User: The target is an antibiotic biosynthesis monooxygenase from Pseudomonadota: MIFAEMDYPESYSDFHNELKMHLSGYFQRLESGLQGDSWFWIHEQEGKVAIDTFTSMKHQVKAPSSGPHVQKVIQVLQARYKVKVYAEPLPEGHEAHQA

The starting binder is an antibody Fv: VH: EVQLVESGGGLVQPGGSLRLSCAASGFTLSDYEMNWVRQAPGKGLEWVGEIRVIVGIVTTHYAESVKGRFTISRDDSKNSLYLQMNSLKTEDTAVYYCARGPVGVVLPYGDYDYMAPWGQGTTVTVSS VL: DIVMTQTPLSLSVTPGQPASISCKSSQSLPDYYVGGGLNWVLQKPGQSPQRLIYEVSKRDSGVPDRFSGSGSGTDFTLKISRVEAEDVGVYYCMQDDKYKTFGQGTKLEIK

Computed backbone of the complex, before any changes:
């Protein structure tokens, strides 16, 4: 499910390191990569939250379900960046087929 | 009405310490990034530092000219912001303003508009 | 460390005429930061500073529409379409990231 999308004018490859530095200040279990797309995996007690560009030219916040860990990630992003938060989460393509 | 009132300025010798206060009213201080900005006599504005709290994590940033000597803190029970100034130098002589920055909490609809009031300032003079 | 350079440093304008103040940054200013990018602040004589423009072109509440901000990258402009006597003071541009930097200021006077 897609919960939010970031709004920045730069390309995601140019934005990647800025985002990495910011997230590193708030999340201790963070994995990331930049290989064609930019991706971040945040491991919280409630589950994994992904922030990636696999389905958009801008980073989107993704998880299997909503919860406090997703809200925490969105709060951390909104503290510094412009973020569009969806009133209702959007299905990711693979998630829609799994239902 | 949103107001910011600075206090605690005065005359202090080089190497001394001083603590400035900024009392906020009309809003909850912890919901916002808060800044200290100073203005030396006859000079322009210079940012001193910021404080904010996101998801229970307090973050601060300082200008290089004050880093290691100045500390920003707040007391939510008094809705007040503080600037602890140590190892003061003559070049720290200025009027010190507190200023409210952007909202530091989640906005469910993505509207980041905010008011940016400045206080009236408090004067710090560092002179022997 | 981003340096903000304003031109002119002093401006004398006949009432009713336009004014334009330039602000140039030493690095491109990204537009991804909330409340960030380029801001304009006015300090009227004997008063505390007040914000006029945030996020390059957004006017603060109560700021007359004769004030407009524009620009991107390294080059930004504040325009006053018709200067009034109440517009006198010192105008500062400010870049707003986790570190903030002001320009030197532009003094606007009425002649």
């Amino acid at each position: 499910m897609i919960f939010a999308e970031m709004d920045y004018p730069e390309s995601y490859s140019d934005f990647h390191n800025e985002l990495k530095m910011h997230l590193s200040g708030y999340f201790q279990r963070l994995e990331s990569g930049l290989q064609g797309d930019s991706w971040f995996w945040i491991h919280e007690q409630e589950g994994k939250v992904a922030i990636d560009t696999f389905t958009s030219m801008k980073h989107q916040v993704k998880a299997p379900s909503s919860g406090p860990h997703v809200q925490k990630v969105i709060q951390v992003l909104q503290a510094r960046y412009k973020v569009k938060v969806y009133a209702e989460p959007l299905p990711e393509g693979h998630e829609a087929h799994q239902a | 009405e949103v107001q910011l009132v600075e206090s605690g300025g005065g005359l202090v010798q080089p190497g001394g310490s001083l603590r400035l206060s900024c009392a906020a009213s009309g809003f909850t201080l912890s919901d916002y990034e808060m800044n200290w900005v100073r203005q030396a006599p006859g000079k322009g504005l210079e940012w001193v530092g910021e404080i904010r709290v996101i998801v229970g994590i307090v973050t601060t940033h300082y200008a290089e000219s004050v880093k290691g000597r100045f500390t920003i803190s707040r007391d939510d029970s008094k809705n007040s912001l503080y600037l602890q100034m140590n190892s003061l130098k003559t070049e720290d002589t200025a009027v010190y303003y507190c200023a409210r920055g952007p909202v530091g909490v989640v906005l469910p609809y993505g509207d980041y508009d905010y008011m940016a009031p400045w206080g009236q300032g408090t004067t710090v003079t560092v002179s022997s | 460390d981003i340096v903000m350079t304003q031109t002119p440093l002093s401006l004398s304008v006949t009432p009713g005429q336009p004014a334009s103040i330039s602000c140039k940054s030493s690095q491109s200013l990204p537009d991804y930061y909330v409340g960030g990018g380029l801001n304009w602040v006015l300090q009227k004589p004997g008063q505390s500073p007040q914000r006029l423009i945030y996020e390059v072109s957004k006017r603060d509440s109560g700021v007359p529409d004769r004030f407009s901000g524009s620009g991107s990258g390294t080059d930004f402009t504040l325009k006053i379409s018709r200067v009034e006597a109440e517009d006198v003071g010192v105008y500062y541009c400010m870049q707003d990231d986790k570190y903030k930097t002001f320009g030197q200021g532009t003094k606007l006077e009425i002649k």

Where do they meet?

Model: Every structure and binding effect here is computed, with none measured. Numbering is sequential along each chain; binder residues carry VH or VL, and the rest are the target's.

The VH loops lie against a helical surface formed by Y26 and the stretch from K72 to R80. CDR-L1 covers the neighbouring patch, including P9, F15, E18, Y81 and K82.

User: VL D97 in CDR-L3 forms a salt bridge with R80. Give me a call on VL D97Y: keep, cut, or indifferent?

Model: Indifferent; predicted binding is flat. The tyrosine only grazes R80, which suggests the salt bridge is dispensable in this design. The starting Fv remains the current lead.

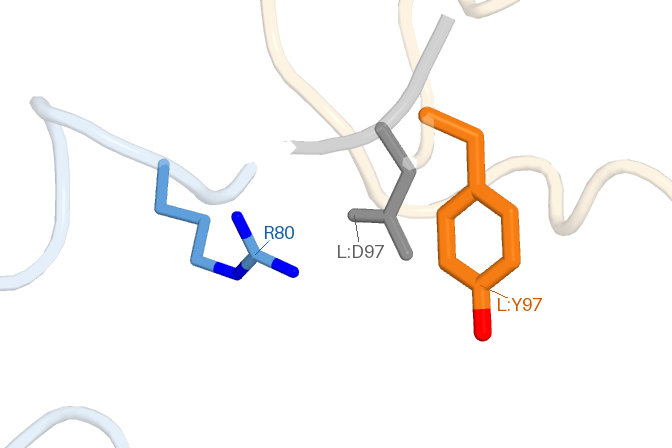
VL D97Y beside R80, with the old side chain gray, the new one orange and target residues blue. Dashes in these pictures mark polar contacts in a single prediction; only those that persist from model to model count as bonds in the text.

User: VL V34 in CDR-L1 rests against R80, Y81 and K82 and shares a backbone hydrogen bond with R80. Does VL V34E weaken or strengthen binding?

Model: It weakens predicted binding. The mutant has no reliable pose, but a carboxylate probably pays to shed its water in a spot that suits a compact, nonpolar valine.

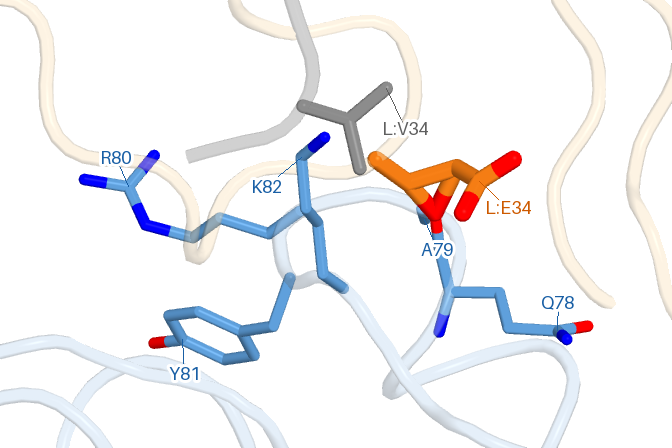
VL V34E with target residues Q78 through K82.

User: VH T59 in CDR-H2 skims Y26, while VL D31 in CDR-L1 touches P9 and pairs with K82. Will the target be bound less tightly after VH T59F and VL D31L, together with VL V34D?

Model: Yes, less tightly, the prediction says. No pose is dependable, and the three swaps cannot be separated, though another acid at VL 34 is a reasonable suspect.

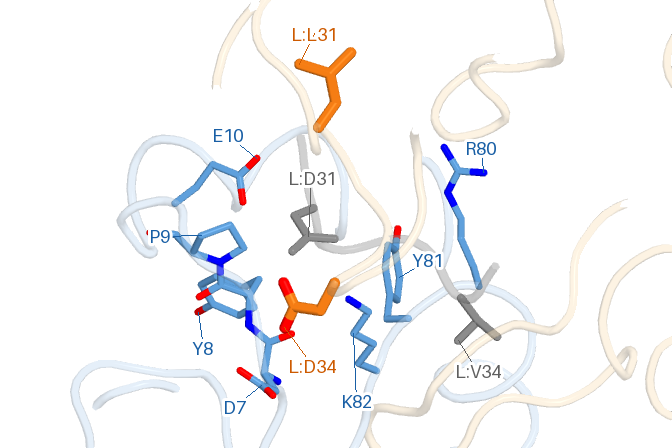
VL V34D and VL D31L near P9, R80 and K82, with the mutant laid onto the earlier pose.

User: VH Y112 in CDR-H3 leans on K82, the salt-bridge partner of VL D31. Does VH Y112R with VL D31S leave affinity intact?

Model: No, predicted affinity actually increases, and this becomes the current lead. VH R112 just brushes Q78. VL S31 still touches P9 and makes backbone hydrogen bonds with E10 and K82, while VL Y33 gains a hydrogen bond to E18 and packing against E18 and Y81. CDR-L1 may be seated better, though neither swap can take sole credit.

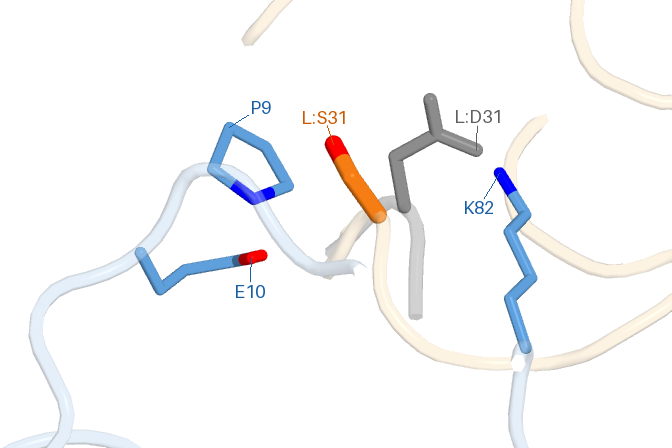
VL D31S with P9, E10 and K82.

User: VH V55 in CDR-H2 sits against K72, Q75 and V76. Is VH V55S an upgrade?

Model: No, a large predicted downgrade, with no trustworthy pose. Serine is smaller and polar, so it likely cannot replace the hydrophobic contact that valine makes with this helix.

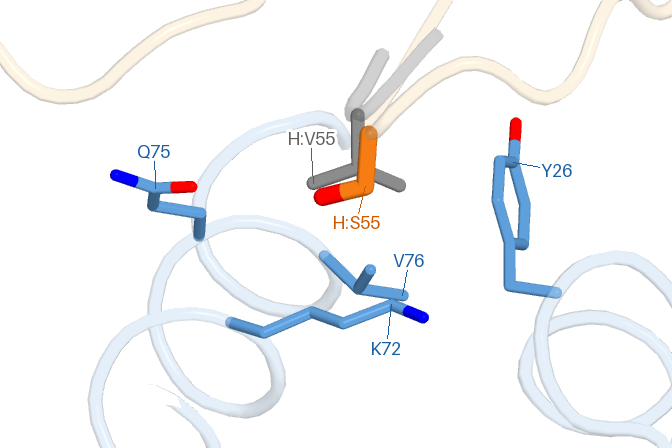
VH V55S with Y26, K72, Q75 and V76.

User: VH E33 in CDR-H1 has a salt bridge to R80 in the current lead. Keep, cut, or indifferent on VH E33H?

Model: Cut; computed binding worsens. The histidine hydrogen-bonds to the A79 backbone, but VH R52 loses its own bond there and the salt bridge disappears. A mostly neutral histidine is probably a poorer partner for R80.

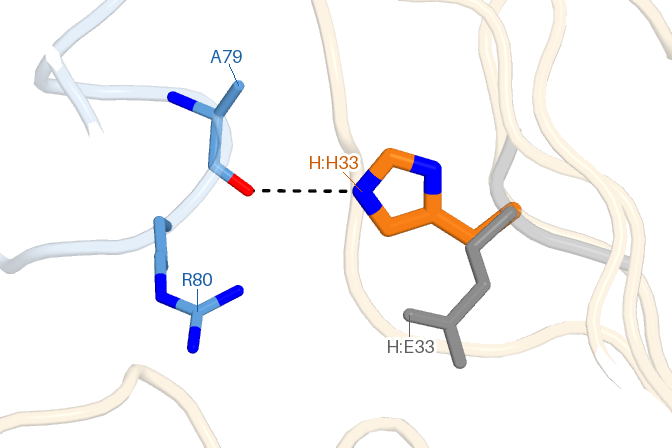
VH E33H with A79 and R80.

User: VH R112 brushes Q78, VL S31 contacts P9, E10 and K82, and VL Y32 nestles among E10, F15, E18 and Y81. Do VH R112L, VL S31E and VL Y32R together weaken or strengthen binding?

Model: They weaken predicted binding sharply, and the pose is uncertain. Replacing a well-packed ring at VL 32 with a flexible, charged arginine is a plausible cause, but this mutant does not isolate it.

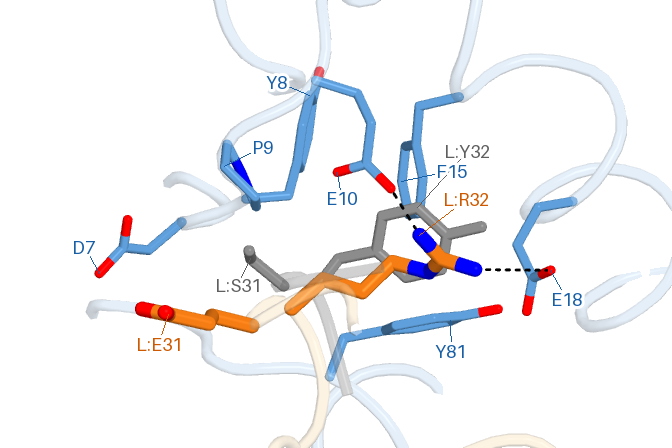
VL Y32R and VL S31E with P9, E10, F15, E18 and Y81.

User: VL K58 in CDR-L2 makes no lasting contact with the target. Will the target be bound less tightly after VL K58N?

Model: No, more tightly in the prediction, so this is now the current lead. The asparagine makes no stable contact either, and VH L107 loses its backbone hydrogen bond to Q78. The contacts do not explain the gain.

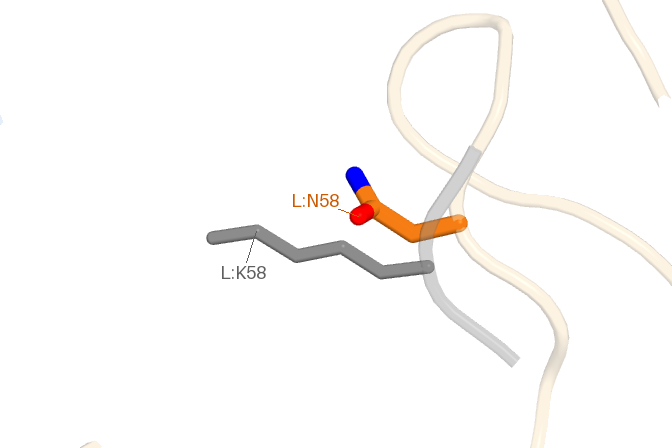
VL K58N, with no target residue near enough to draw.

User: In CDR-L1, VL Y32 touches E10, F15, E18 and Y81, and VL Y33 lies against E18, R80 and Y81, hydrogen-bonding to E18. Does VL Y32F with VL Y33W leave affinity intact?

Model: No, predicted affinity drops steeply. Both new rings keep the same packing partners, and VH V55 picks up Q75, but the hydrogen bond to E18 is gone. The tyrosine hydroxyls may matter, or tryptophan may be too bulky; either swap could be responsible.

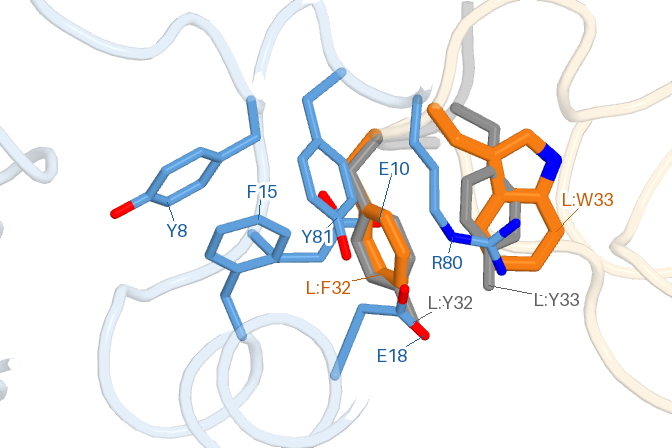
VL Y32F and VL Y33W with F15, E18, R80 and Y81.

User: VH D31 in CDR-H1 has no regular target partner, while VL S31 touches P9 and has a backbone hydrogen bond with E10. Is VH D31N with VL S31D an upgrade?

Model: No, a major downgrade as computed. VL D31 keeps the serine's contacts, and VL Y33 even adds a hydrogen bond to R80, so the contacts offer no explanation. Aspartate may sit poorly near the acidic E10, but the VH swap cannot be ruled out.

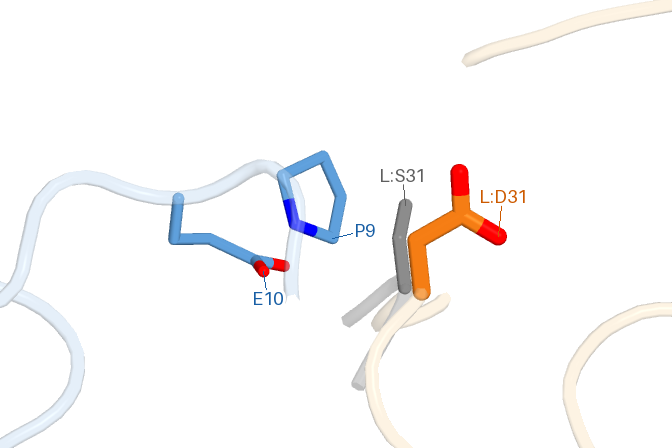
VL S31D with P9 and E10.

User: VH V105 in CDR-H3 does not consistently touch the target. What is your call on VH V105G: keep, cut, or indifferent?

Model: Cut; modelled binding worsens. The glycine only skims Q75 and Q78, and neighbouring VH V106 loses its packing against Q78. Glycine allows more backbone freedom, so the valine may help hold the loop's shape.

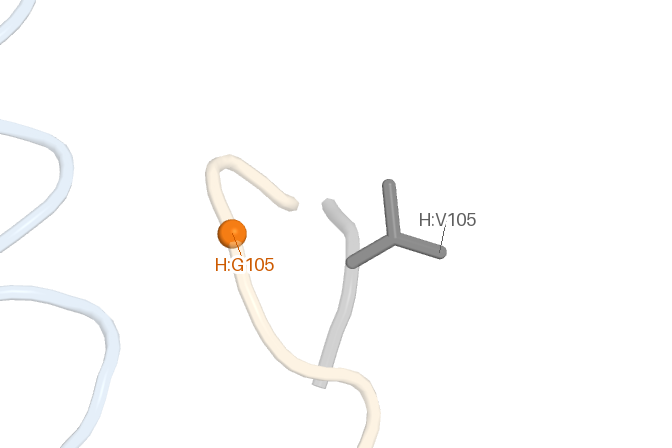
VH V105G, with the old binder laid onto the new pose and no target residue near enough to draw.

User: In the current lead, VL D97 only grazes R80. Does VL D97Y weaken or strengthen binding here?

Model: It greatly weakens predicted binding and leaves no convincing pose. The same swap is neutral in the starting Fv, so its cost appears to depend on the swaps adopted since. So faint a contact does not account for the size of the loss.

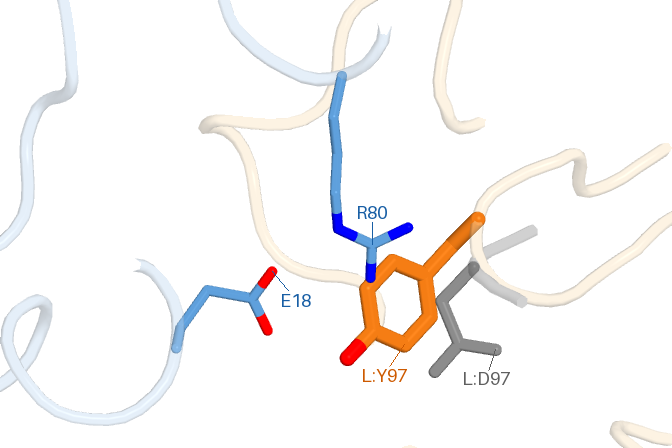
VL D97Y with E18 and R80.

User: VL S31 still touches P9 and has its backbone bond with E10. Will the target be bound less tightly after VL S31E alone?

Model: No, it is predicted to be bound more tightly, making this the current lead. VL E31 keeps those contacts and adds a backbone hydrogen bond with K82, although VL Y32 loses contact with Y81. Glutamate's extra methylene may place the charge more comfortably than aspartate can. This also suggests that the earlier triple mutant containing VL S31E suffers from its other swaps.

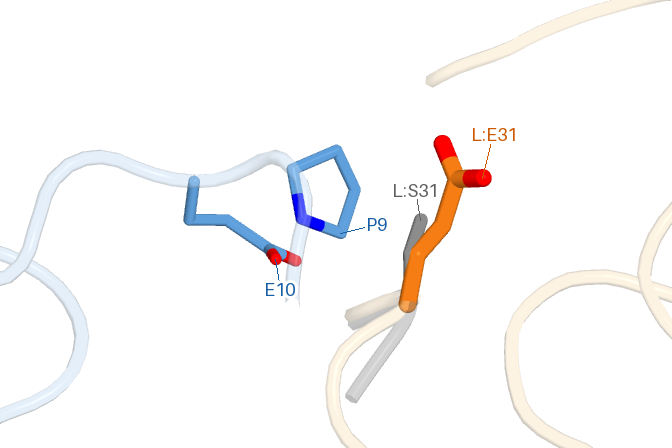
VL S31E with P9 and E10.

User: VH L107 in CDR-H3 has only a glancing contact with Q78. Does VH L107V leave affinity intact?

Model: Yes, predicted affinity is intact, and the current lead stays as it is. The valine makes a backbone hydrogen bond with Q78, a contact that probably depends little on which of these side chains is present.

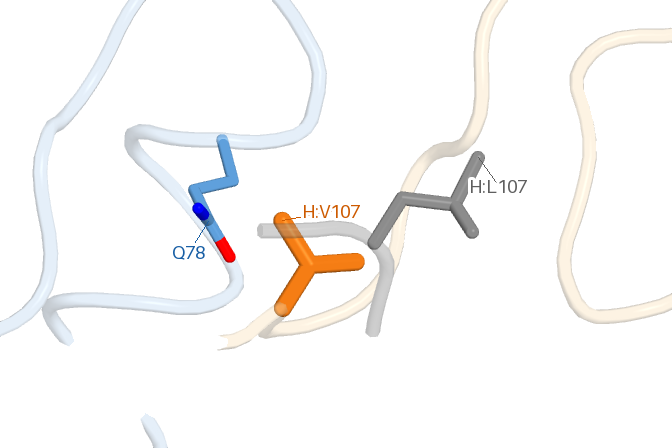
VH L107V with Q78.

User: VL Y33 hydrogen-bonds to E18 and lies against E18, R80 and Y81. Is VL Y33D an upgrade?

Model: No, a severe predicted downgrade. The Fv adopts a different pose, where the aspartate forms a salt bridge with K20 and contacts the target's L30, E31 and S32. Losing the ring and putting an acid beside E18 likely makes the original arrangement unfavorable.

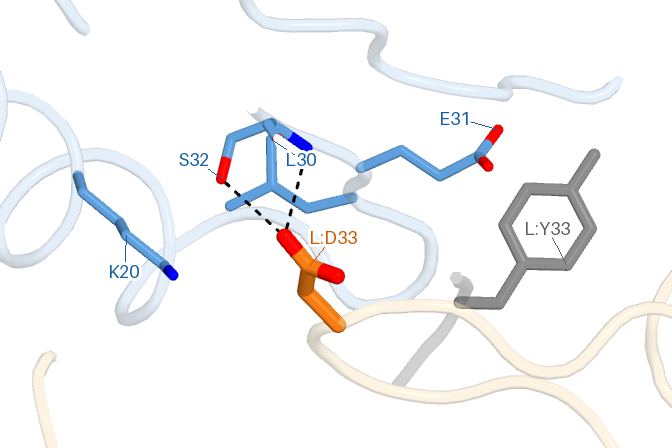
VL Y33D with the target's K20, L30, E31 and S32, the old binder laid onto the new pose.

User: VH R52 in CDR-H2 hydrogen-bonds to the A79 backbone and sits near R80. Neither VH V53 beside it nor VH G104 in CDR-H3 has a stable contact. Keep, cut, or indifferent on VH R52V, VH V53N and VH G104L together?

Model: Keep; predicted binding improves, and this becomes the current lead. VH L104 packs against A79, VH V52 and VH N53 make no lasting contact, and VL Y32 regains Y81. Relief of the repulsion between two arginines and the added hydrophobic contact could both help, but their shares are unknown.

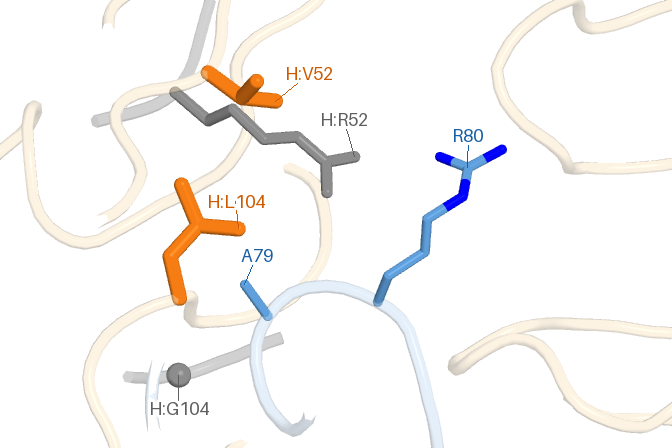
VH G104L and VH R52V with A79 and R80.

User: VH V105 now has a leucine before it and still lacks a steady target partner. Does VH V105G weaken or strengthen binding in this setting?

Model: It weakens predicted binding again. The glycine brushes Q75 and Q78, VH V106 gains I74 and V85, and VH L107 regains its backbone bond with Q78, while VH Y109 loses A87. The added contacts do not translate into a gain, perhaps because a more flexible loop costs more to order.

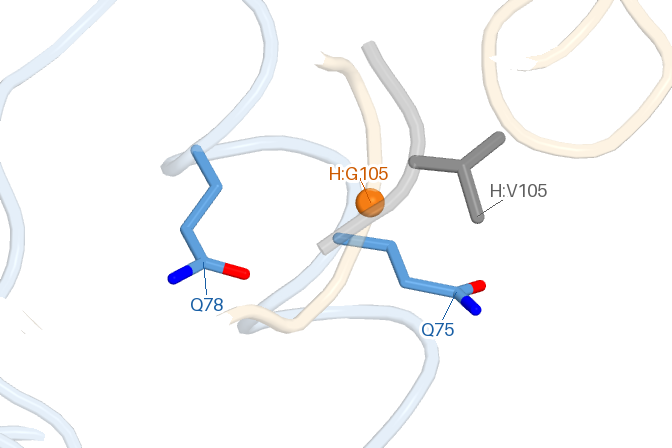
VH V105G with Q75 and Q78.

User: Which design is best overall?

Model: The current lead, which carries VH R52V, VH V53N, VH G104L, VH Y112R, VL K58N and, by way of serine, VL D31E. It is predicted to bind far better than the starting Fv, with a confidently modelled interface.

Its sequence is: VH: EVQLVESGGGLVQPGGSLRLSCAASGFTLSDYEMNWVRQAPGKGLEWVGEIVNIVGIVTTHYAESVKGRFTISRDDSKNSLYLQMNSLKTEDTAVYYCARGPVLVVLPYGDRDYMAPWGQGTTVTVSS VL: DIVMTQTPLSLSVTPGQPASISCKSSQSLPEYYVGGGLNWVLQKPGQSPQRLIYEVSNRDSGVPDRFSGSGSGTDFTLKISRVEAEDVGVYYCMQDDKYKTFGQGTKLEIK

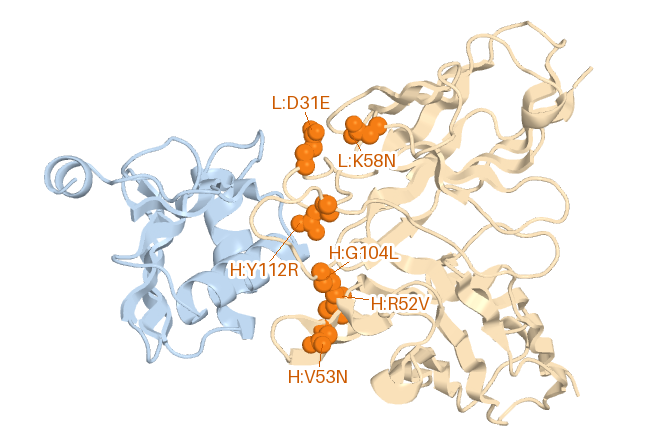
The whole final complex, with the target pale blue, the binder pale orange and side chains that differ from the start as orange spheres.

User: What does this target want from a binder?

Model: The predictions favor a closely seated CDR-L1. That means tyrosine at VL 32 against Y8, E10, F15, E18 and Y81, another at VL 33 to hydrogen-bond with E18, and a compact, nonpolar VL V34 whose backbone pairs with that of R80. At VL 31, beside P9, glutamate is preferred over serine.

On the helices, they favor aliphatic side chains: VH I54, VH V55 and VH I57 around Y26 and V76, VH L104 on A79 and VH V106 on Q78. VH Y109 adds packing against A87, and VH R112 a hydrogen bond to the Q78 backbone, though the support for VH L104 and VH R112 comes only from combined swaps. Asparagine at VL 58 is favored without any steady contact.

The predictions argue against acids at VL 33 or VL 34, exchanging the tyrosine pair for phenylalanine and tryptophan, serine at VH 55, histidine in place of VH E33, and glycine at VH 105. Tyrosine at VL 97 is also best avoided, since it is tolerated in one background and very costly in another.